# Side-chain swaps in a minibinder for a peptidyl-prolyl isomerase

The target is a peptidyl-prolyl cis-trans isomerase from Marinilabiliaceae.

Target sequence: MKNTLLIILTLALALGSCKKEESVMEKDDKTIQKYLDSNDITTAIKDPSGVYIQHIKEGTGESPILSDNIKVKYELYNLPSDTRVPQTDDPITFKLSELILGWQIGIPYMKKGGAAYLYVPSSYAYRDGKVLKFKITLIDF

Starting binder sequence: QLNFAYTEKNKKRLKKLEEKLKKDNPDLYKRMLEIAKKSKSEKEAFEKYMKDKKIVSYFILIR

Folding the sequences together gives this model.
């Protein structure tokens, strides 16, 4: 019952969700743009996906690719409230290809030793309607 | 998560995840082992994991 219902809902959402997904993406993009405007942020780069990258510090050398393990520190904030979600300050090692899509899109803009904000529409995070801001320090890869 | 740990289909996936965590984040792995050791059940350990910001910080980003 649970799996059958999920399949039916997935199919129904796929047929209508293209429009719903576009509407959510437009709403999320407005949330990000309003946040950027309100904070006088003019340097964010918008990826074609709708993920934004704002470099804090340029790193050096090459950028990571999806097959890399990356070592990072990060902070997570909900937008537009800018409320920090409690996270460790410790470095963590991840395989980039296993992470949420917003990181897979945004991290390749970064270089070793760099830091950036990522602004992630809900479709590229948890698909729960929450727009996210990450502060990421890319320590190594 | 722990309730799925004992299905045969998930057992191999969980072992691979454990090995990767041990290799890539050994202090976090040790922390999870200590919590499991001090817990009366897998359910109790899972509840403690979900309240632990170091542990959650790793898993919240994994697809």
């Amino acid at each position: 019952m649970k799996n059958t219902l999920l399949i039916i809902l997935t199919l129904a959402l796929a047929l209508g969700s293209c429009k719903k997904e576009e509407s959510v993406m437009e709403k999320d993009d407005k949330t990000i743009q309003k946040y950027l405007d309100s904070n006088d942020i003019t340097t964010a780069i918008k990826d074609p996906s709708g993920v934004y990258i704002q470099h804090i510090k340029e790193g050096t050398g090459e950028s990571p690719i999806l097959s890399d393990n990356i070592k990072v520190k990060y902070e997570l904030y909900n937008l537009p409230s800018d409320t920090r979600v409690p996270q460790t300050d410790d470095p963590i090692t991840f395989k980039l290809s296993e992470l949420i899509l917003g990181w897979q899109i945004g991290i390749p803009y970064m270089k070793k030793g760099g830091a950036a904000y990522l602004y992630v529409p809900s479709s590229y995070a948890y698909r729960d309607g929450k727009v996210l801001k990450f502060k990421i320090t890319l320590i190594d890869f | 998560q722990l309730n799925f740990a004992y299905t045969e289909k998930n057992k191999k996936r969980l072992k691979k995840l454990e090995e990767k965590l041990k290799k890539d984040n050994p202090d976090l792995y040790k922390r999870m082992l200590e919590i499991a050791k001090k817990s009366k059940s897998e359910k109790e350990a899972f509840e403690k994991y979900m309240k632990d910001k170091k542990i959650v910080s790793y898993f919240i980003l994994i697809r």

Every structure and outcome here is a model's prediction, and none has been tested experimentally.

## K53E and Y58K

In the binder's fourth helix, Lys53 touches target Gln87, and Tyr58 rests on target Ile92 and Phe94. Where do K53E and Y58K land relative to the starting design?

Prediction: Far below it, with no reliable binding pose. Lysine is probably a poor substitute for a ring on this hydrophobic strand, although the charge reversal at 53 may contribute. The starting design remains the current lead.

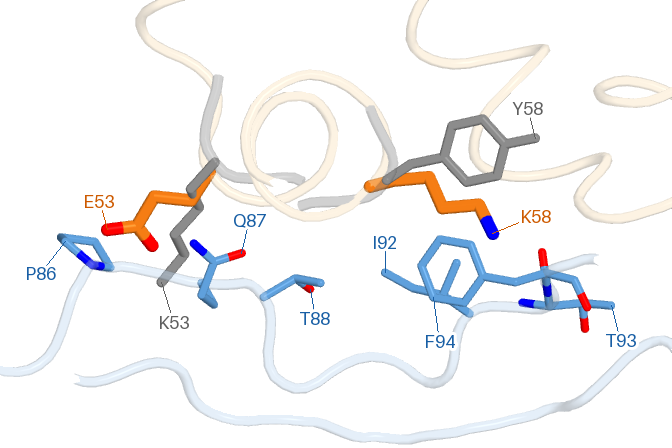
K53E and Y58K overlaid on the earlier pose near target Gln87, Ile92 and Phe94, with old side chains gray, new ones orange and target residues blue. Each close-up shows one of several predicted models, with close polar atoms joined by dashes; some don't hold up in repeat predictions, and the text doesn't count them.

## L61P and R63H

Binder Leu61 nestles among target Tyr74, Phe94, Ile100, Trp103 and Phe134, forming a backbone hydrogen bond with Ile100. Binder Arg63 bonds backbone to backbone with target Glu98 and touches Leu99 and Leu101. Do L61P and R63H compromise binding?

Prediction: Yes, severely, and the model cannot place the binder with confidence. Proline is the likelier cause, since it distorts helices and cannot fill a pocket as leucine does.

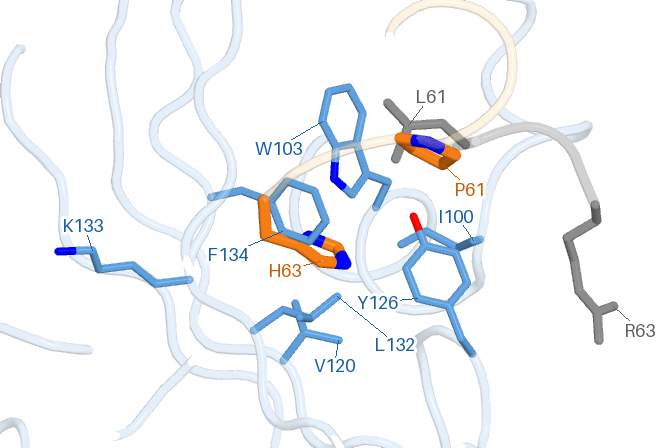
L61P and R63H overlaid on the earlier pose near target Ile100, Trp103 and Phe134.

## N25S and I60Q

The binder's loop residue Asn25 hydrogen-bonds to the backbone of target Thr93. Its Ile60 lies against target Tyr126 and bonds to it through its own backbone. Does binding survive N25S and I60Q intact?

Prediction: No, it weakens greatly, leaving no dependable pose. Glutamine may be too polar for this aromatic neighborhood, and serine may be too short to reach the strand.

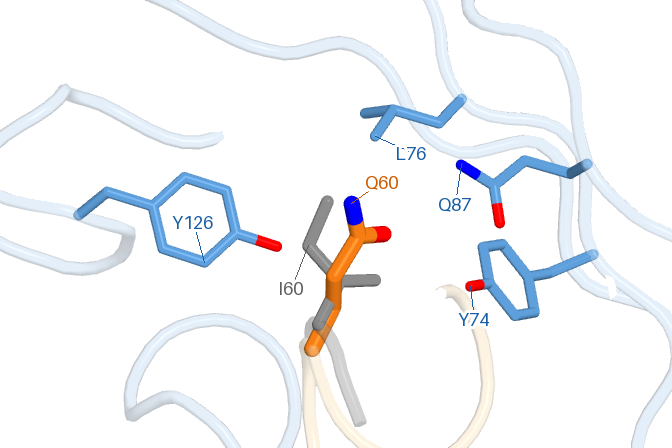
I60Q overlaid on the earlier pose near target Tyr74, Leu76 and Tyr126.

## K54H and S57I

Binder Lys54 forms a salt bridge with target Asp90. Binder Ser57 hydrogen-bonds to target Tyr74 through its own backbone, and also to the backbone of target Thr88, a residue both touch. How do K54H and S57I affect binding strength?

Prediction: It falls sharply, and no convincing pose emerges. Isoleucine adds bulk and removes a hydroxyl in what looks like a tight polar spot, while mostly uncharged histidine would struggle to keep the salt bridge.

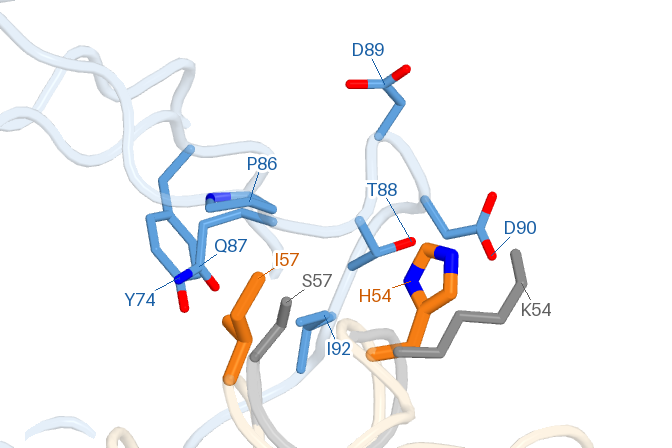
S57I and K54H overlaid on the earlier pose near target Tyr74, Thr88 and Asp90.

## S57L and I62R

Binder Ser57 bonds with target Tyr74 and Thr88, while binder Ile62, just past the helix, leans on target Phe94. What consequence do S57L and I62R have for binding?

Prediction: It becomes much weaker, with the binder's position uncertain. Both larger hydrophobic replacements for Ser57 accompany heavy losses, suggesting that this site needs something small and polar. A charge beside target Phe94 could also hurt.

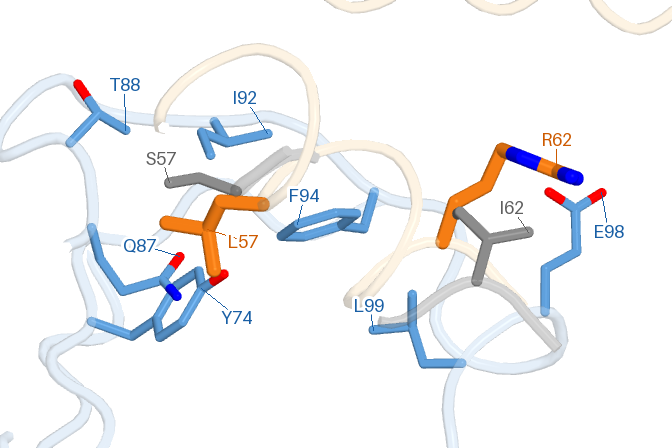
S57L and I62R overlaid on the earlier pose near target Tyr74, Thr88 and Phe94.

## K20R and K53L

Lys20, in the binder's first helix, forms a salt bridge with target Glu98, and binder Lys53 touches target Gln87. Are K20R and K53L likely to make the binder stickier?

Prediction: No, likely far less sticky, with no trustworthy pose. Arginine keeps the charge, and leucine may suit the polar Gln87 poorly, but the known contacts do not explain so large a drop.

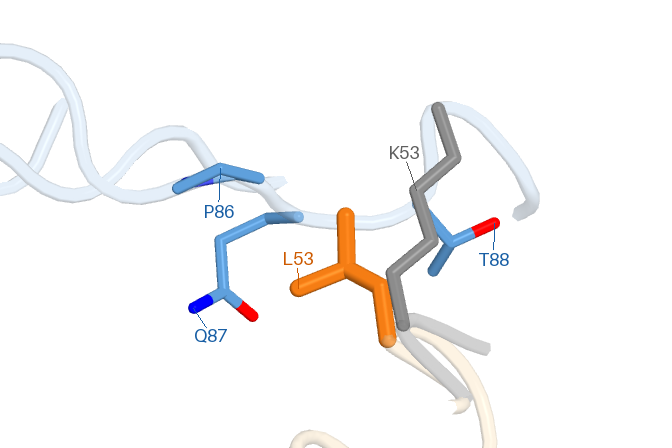
K53L overlaid on the earlier pose near target Pro86, Gln87 and Thr88.

## A5P and E44D

Neither Ala5, in the binder's opening loop, nor Glu44, in its third helix, touches the target consistently. Where does a design with A5P and E44D land relative to the current lead?

Prediction: Above it. The new residues make no lasting contact either, but the pose shifts and binder Arg63 now presses against target Glu98. Proline might stiffen the loop, though the contacts offer no clear explanation. This design becomes the current lead, and both swaps carry forward.

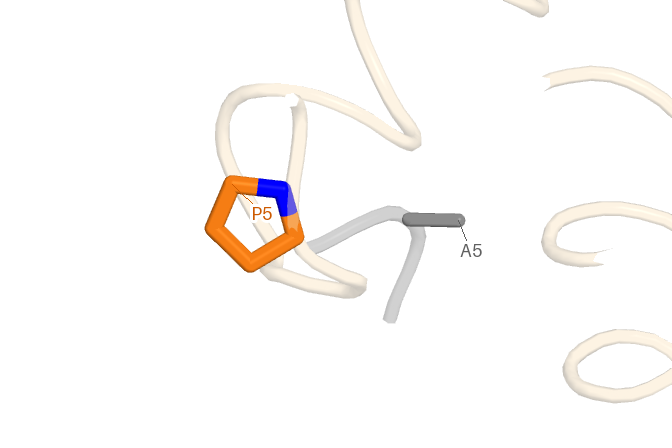
A5P with the old binder overlaid on the new pose and no target residue close enough to draw.

## Q1H and D24S

The binder's terminal Gln1 grazes target Lys130, and its first-helix Asp24 rests against target Thr93. Do Q1H and D24S compromise binding?

Prediction: Yes, binding weakens. Binder His1 gains a backbone hydrogen bond to target Lys130, and binder Leu2, Phe4 and Ser57 settle against target Leu76, Tyr126 and Tyr74, respectively. However, binder Ser24 only brushes target Thr93, and binder Asn25 stops nestling against it. In this pose, loosening that edge may outweigh the gains, so neither swap is kept.

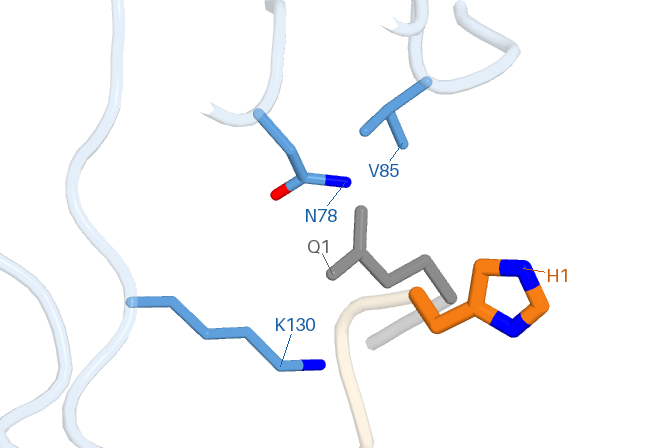
Q1H near target Asn78, Val85 and Lys130.

## K20H and V56L

Binder Lys20 pairs with target Glu98, while Val56, in the binder's fourth helix, has no regular target partner. Does binding survive K20H and V56L intact?

Prediction: Yes, and it improves greatly. Binder His20 trades the salt bridge for contact with target Phe94, and the longer Leu56 reaches target Gln87. Binder Leu2 meets target Val85, Phe4 meets target Tyr126, and Lys9 hydrogen-bonds to that tyrosine's backbone. Binder Asp24 and Asn25 let go of target Thr93.

A ring beside Phe94 and a closer fit along the target's loops plausibly outweigh the lost polar contacts, though neither swap can be credited alone. Both carry forward in the new current lead.

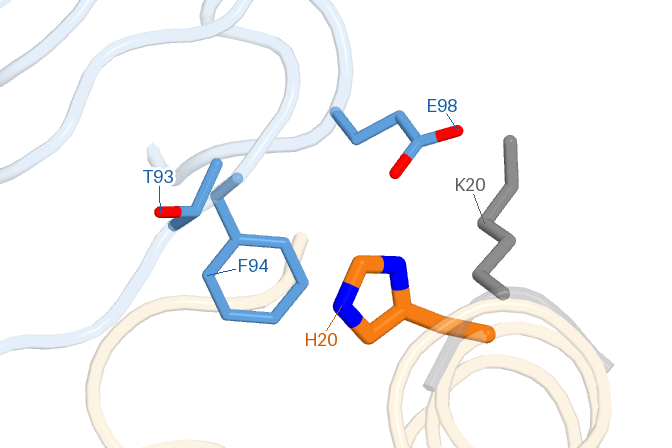
K20H near target Thr93, Phe94 and Glu98.

## K9M and A36K

Lys9, in the binder's first helix, hydrogen-bonds to the backbone of target Tyr126. Ala36, in its second helix, makes no steady target contact. What is the impact of K9M and A36K on binding strength?

Prediction: It is essentially unaffected. Binder Met9 lies against target Tyr126, Lys36 stays off the interface, and Arg63 adds contact with target Ile100. The lysine's hydrogen bond appears dispensable. The current lead stands.

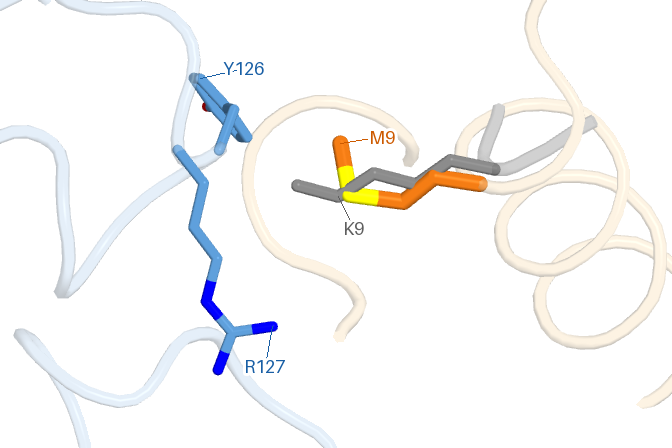
K9M near target Tyr126 and Arg127.

## L17W and Y58F

Leu17, in the binder's first helix, skims target Phe94, and binder Tyr58 covers target Ile92 and Phe94. What do L17W and Y58F do to binding?

Prediction: It becomes much weaker. Binder Phe58 keeps both partners, but Trp17 finds none. Binder His20 moves from target Phe94 to Glu98, and Asn25 bonds to target Thr93 again, while binder Lys9 and Arg13 lose target Tyr126. Bulky tryptophan may displace the first helix, although the missing hydroxyl at 58 could matter too.

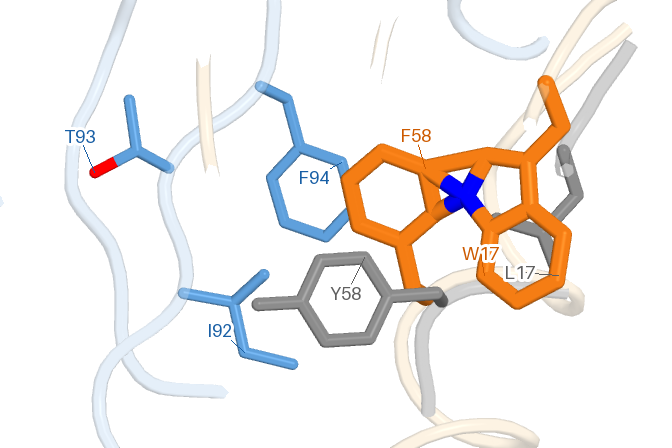
Y58F and L17W near target Ile92, Thr93 and Phe94.

## K9D and K53Y

Binder Lys9 bonds to the backbone of target Tyr126, and binder Lys53 now runs along target Pro86, Gln87 and Thr88. Would K9D and K53Y make the binder stickier?

Prediction: No, binding is likely about the same. Binder Asp9 makes no lasting contact, again suggesting that the bond is optional. Binder Tyr53 retains target Pro86 and Gln87, so positive charge seems unnecessary there. Neither swap carries forward.

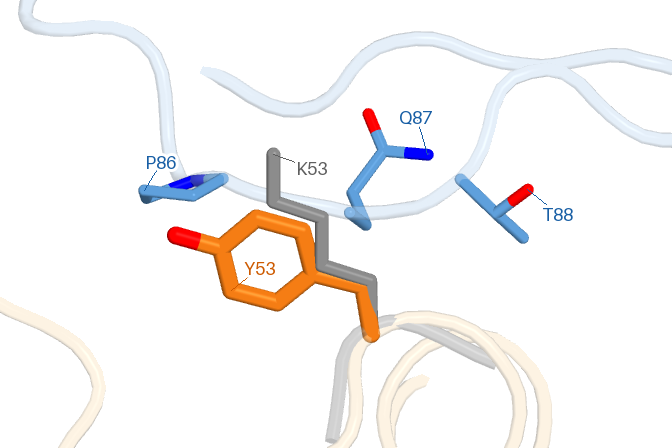
K53Y near target Pro86, Gln87 and Thr88.

## L2M and L61V

The binder's loop residue Leu2 touches target Val85, Tyr126 and Lys130. Its Leu61 sits among target Tyr74, Ile92, Phe94 and Trp103. Where do L2M and L61V place the design relative to the current lead?

Prediction: Far below it, without a credible pose. Methionine is a mild change, so suspicion falls on valine, which is shorter than leucine and less comfortable in a helix. Being hydrophobic may not be enough for this pocket.

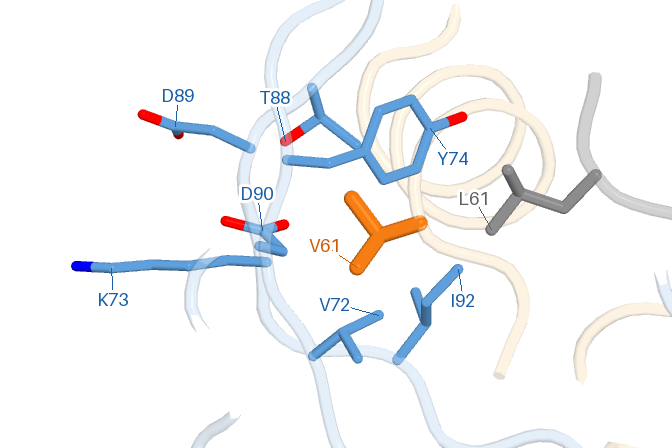
L61V overlaid on the earlier pose near target Tyr74, Thr88 and Ile92.

## H20F and R63A

Binder His20 rests on target Phe94. Binder Arg63 touches target Leu99 and Leu101 and shares a backbone hydrogen bond with Glu98. Do H20F and R63A compromise binding?

Prediction: No, binding stays about level. Binder Phe20 keeps target Phe94, Ala63 keeps the backbone bond and target Leu99, and Leu61 adds target Phe134. Either ring seems to serve at 20, while 63 probably contributes mainly through its backbone. The current lead is retained.

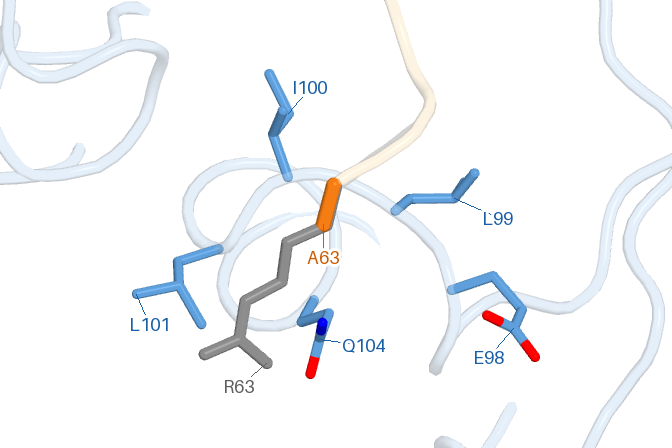
R63A near target Glu98, Leu99 and Leu101.

## L2N and M50L

Binder Leu2 contacts target Val85, Tyr126 and Lys130, whereas Met50, in the binder's third helix, has no consistent target contact. Does binding hold up under L2N and M50L?

Prediction: Yes, roughly unchanged. Binder Asn2 hydrogen-bonds to target Asn78, perhaps offsetting the lost hydrophobic contact, and Leu50 remains uninvolved. Binder Leu61 gains target Phe134, and Arg63 gains target Ile100. These swaps are not carried forward.

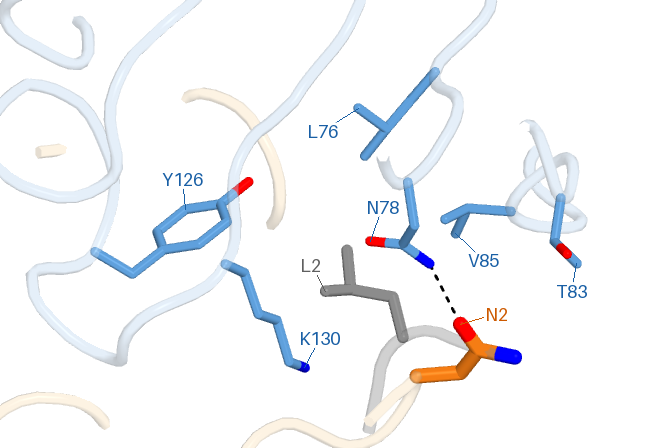
L2N near target Asn78, Val85 and Lys130.

## K53E and L61A

Binder Lys53 lines the target loop from Pro86 to Thr88, and binder Leu61 occupies the pocket around target Tyr74 and Trp103. How does binding strength respond to K53E and L61A?

Prediction: It drops steeply, and no pose is well supported. Alanine would leave the pocket largely empty. Glutamate at 53 may also hurt, but both of its appearances coincide with the loss of a large hydrophobic side chain.

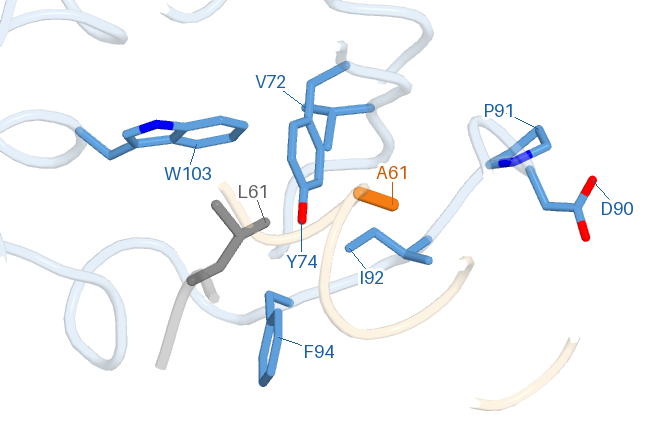
L61A overlaid on the earlier pose near target Tyr74, Phe94 and Trp103.

## F4R and K9V

Phe4, in the binder's opening loop, lies against target Tyr126, whose backbone accepts a hydrogen bond from binder Lys9. What follows for binding from F4R and K9V?

Prediction: It becomes far weaker. Neither new residue holds the target, and the pose shifts. Binder Leu2 and Arg13 lose target Tyr126, and Ile60 loses target Tyr74. New contacts from binder His20 to target Glu98, and from Asp24 to target Asn69 and Thr93, evidently do not compensate. Since position 9 tolerates methionine and aspartate, losing the Phe4 ring is the likelier cause.

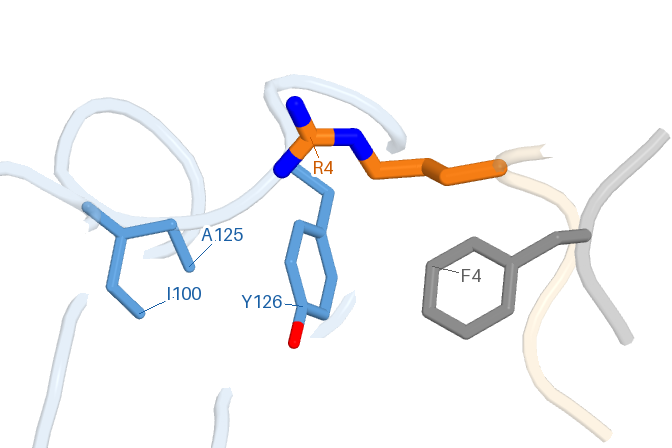
F4R near target Ile100, Ala125 and Tyr126.

## Q1T and Y58W

Binder Gln1 now makes glancing contact with target Asn78, while binder Tyr58 lies over target Ile92 and Phe94. Are Q1T and Y58W likely to yield a stickier binder?

Prediction: No, likely a far less sticky one, with no settled pose. Tryptophan may be too large here. Lysine, phenylalanine and tryptophan at 58 all accompany large losses, hinting at a specific need for tyrosine, though none is tried alone.

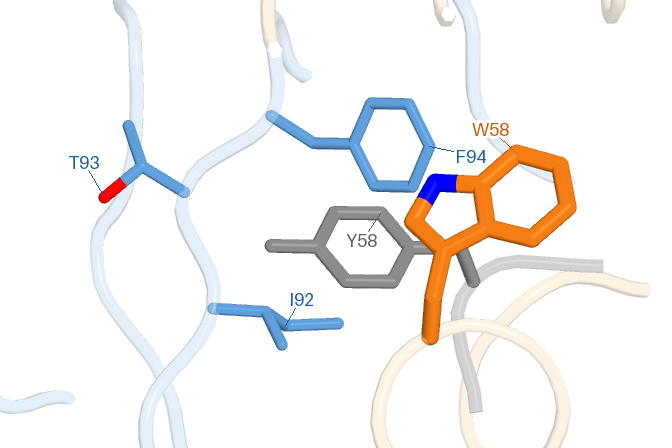
Y58W overlaid on the earlier pose near target Ile92, Thr93 and Phe94.

## K9E and L61N

Binder Lys9 bonds to the backbone of target Tyr126, and binder Leu61 fills the hollow lined by target Tyr74, Ile92, Phe94 and Trp103. Where does a design with K9E and L61N land against the current lead?

Prediction: Far below it, with the pose unresolved. An acidic residue is tolerated at 9 in the K9D design, which points to asparagine. It is near leucine's size but would bury a polar amide among hydrophobic groups.

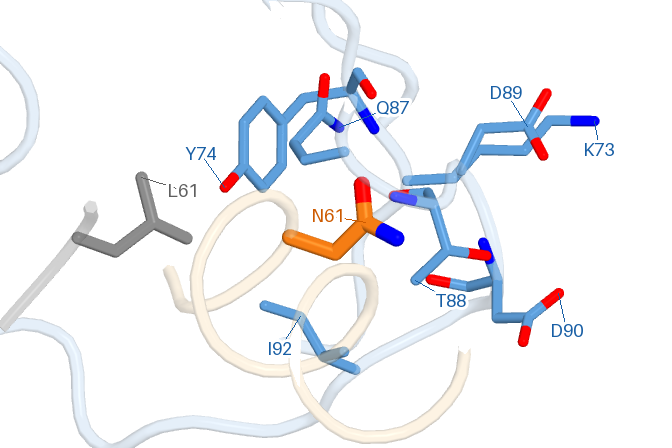
L61N overlaid on the earlier pose near target Tyr74, Thr88 and Ile92.

## What the predictions favor

The best design carries A5P, K20H, E44D and V56L. It has a confidently modelled interface and is predicted to bind far better than the starting design.

Best binder sequence: QLNFPYTEKNKKRLKKLEEHLKKDNPDLYKRMLEIAKKSKSEKDAFEKYMKDKKILSYFILIR

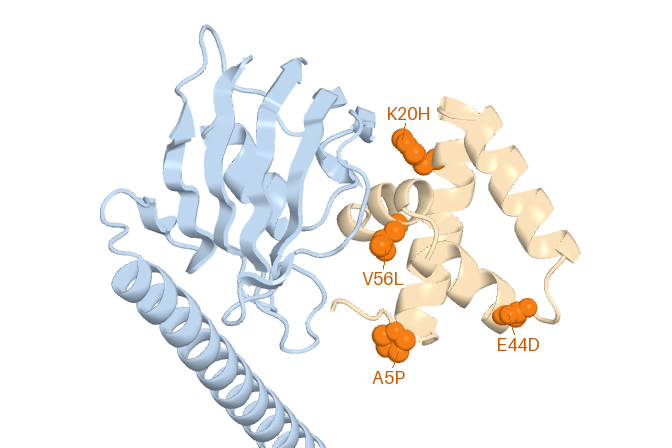
The whole final complex, with the target pale blue, the binder pale orange and side chains that differ from the start as orange spheres.

Because the swaps come in pairs, preferences at single positions are inferences. The predictions favor a core built on the binder's fourth helix. Leu61 fills the target's aromatic pocket, Tyr58 covers target Ile92 and Phe94, and a small, polar Ser57 bonds to the target's Thr88 loop. Hydrophobic Ile60 and Ile62 flank the pocket, and Leu56 reaches target Gln87.

Around that core, they favor a ring at binder position 20 against target Phe94, and Phe4 against target Tyr126. Backbone hydrogen bonds from binder positions 60, 61 and 63 persist from the starting design to the best, while the salt bridges do not. Binder positions 2, 9, 53 and 63 each accept some quite different chemistry.

The changes to avoid in the binder are proline or a smaller or polar residue at 61, bulk at 57, and replacement of Tyr58. Glutamine at 60, arginine at 4 or 62, and tryptophan at 17 are also suspect.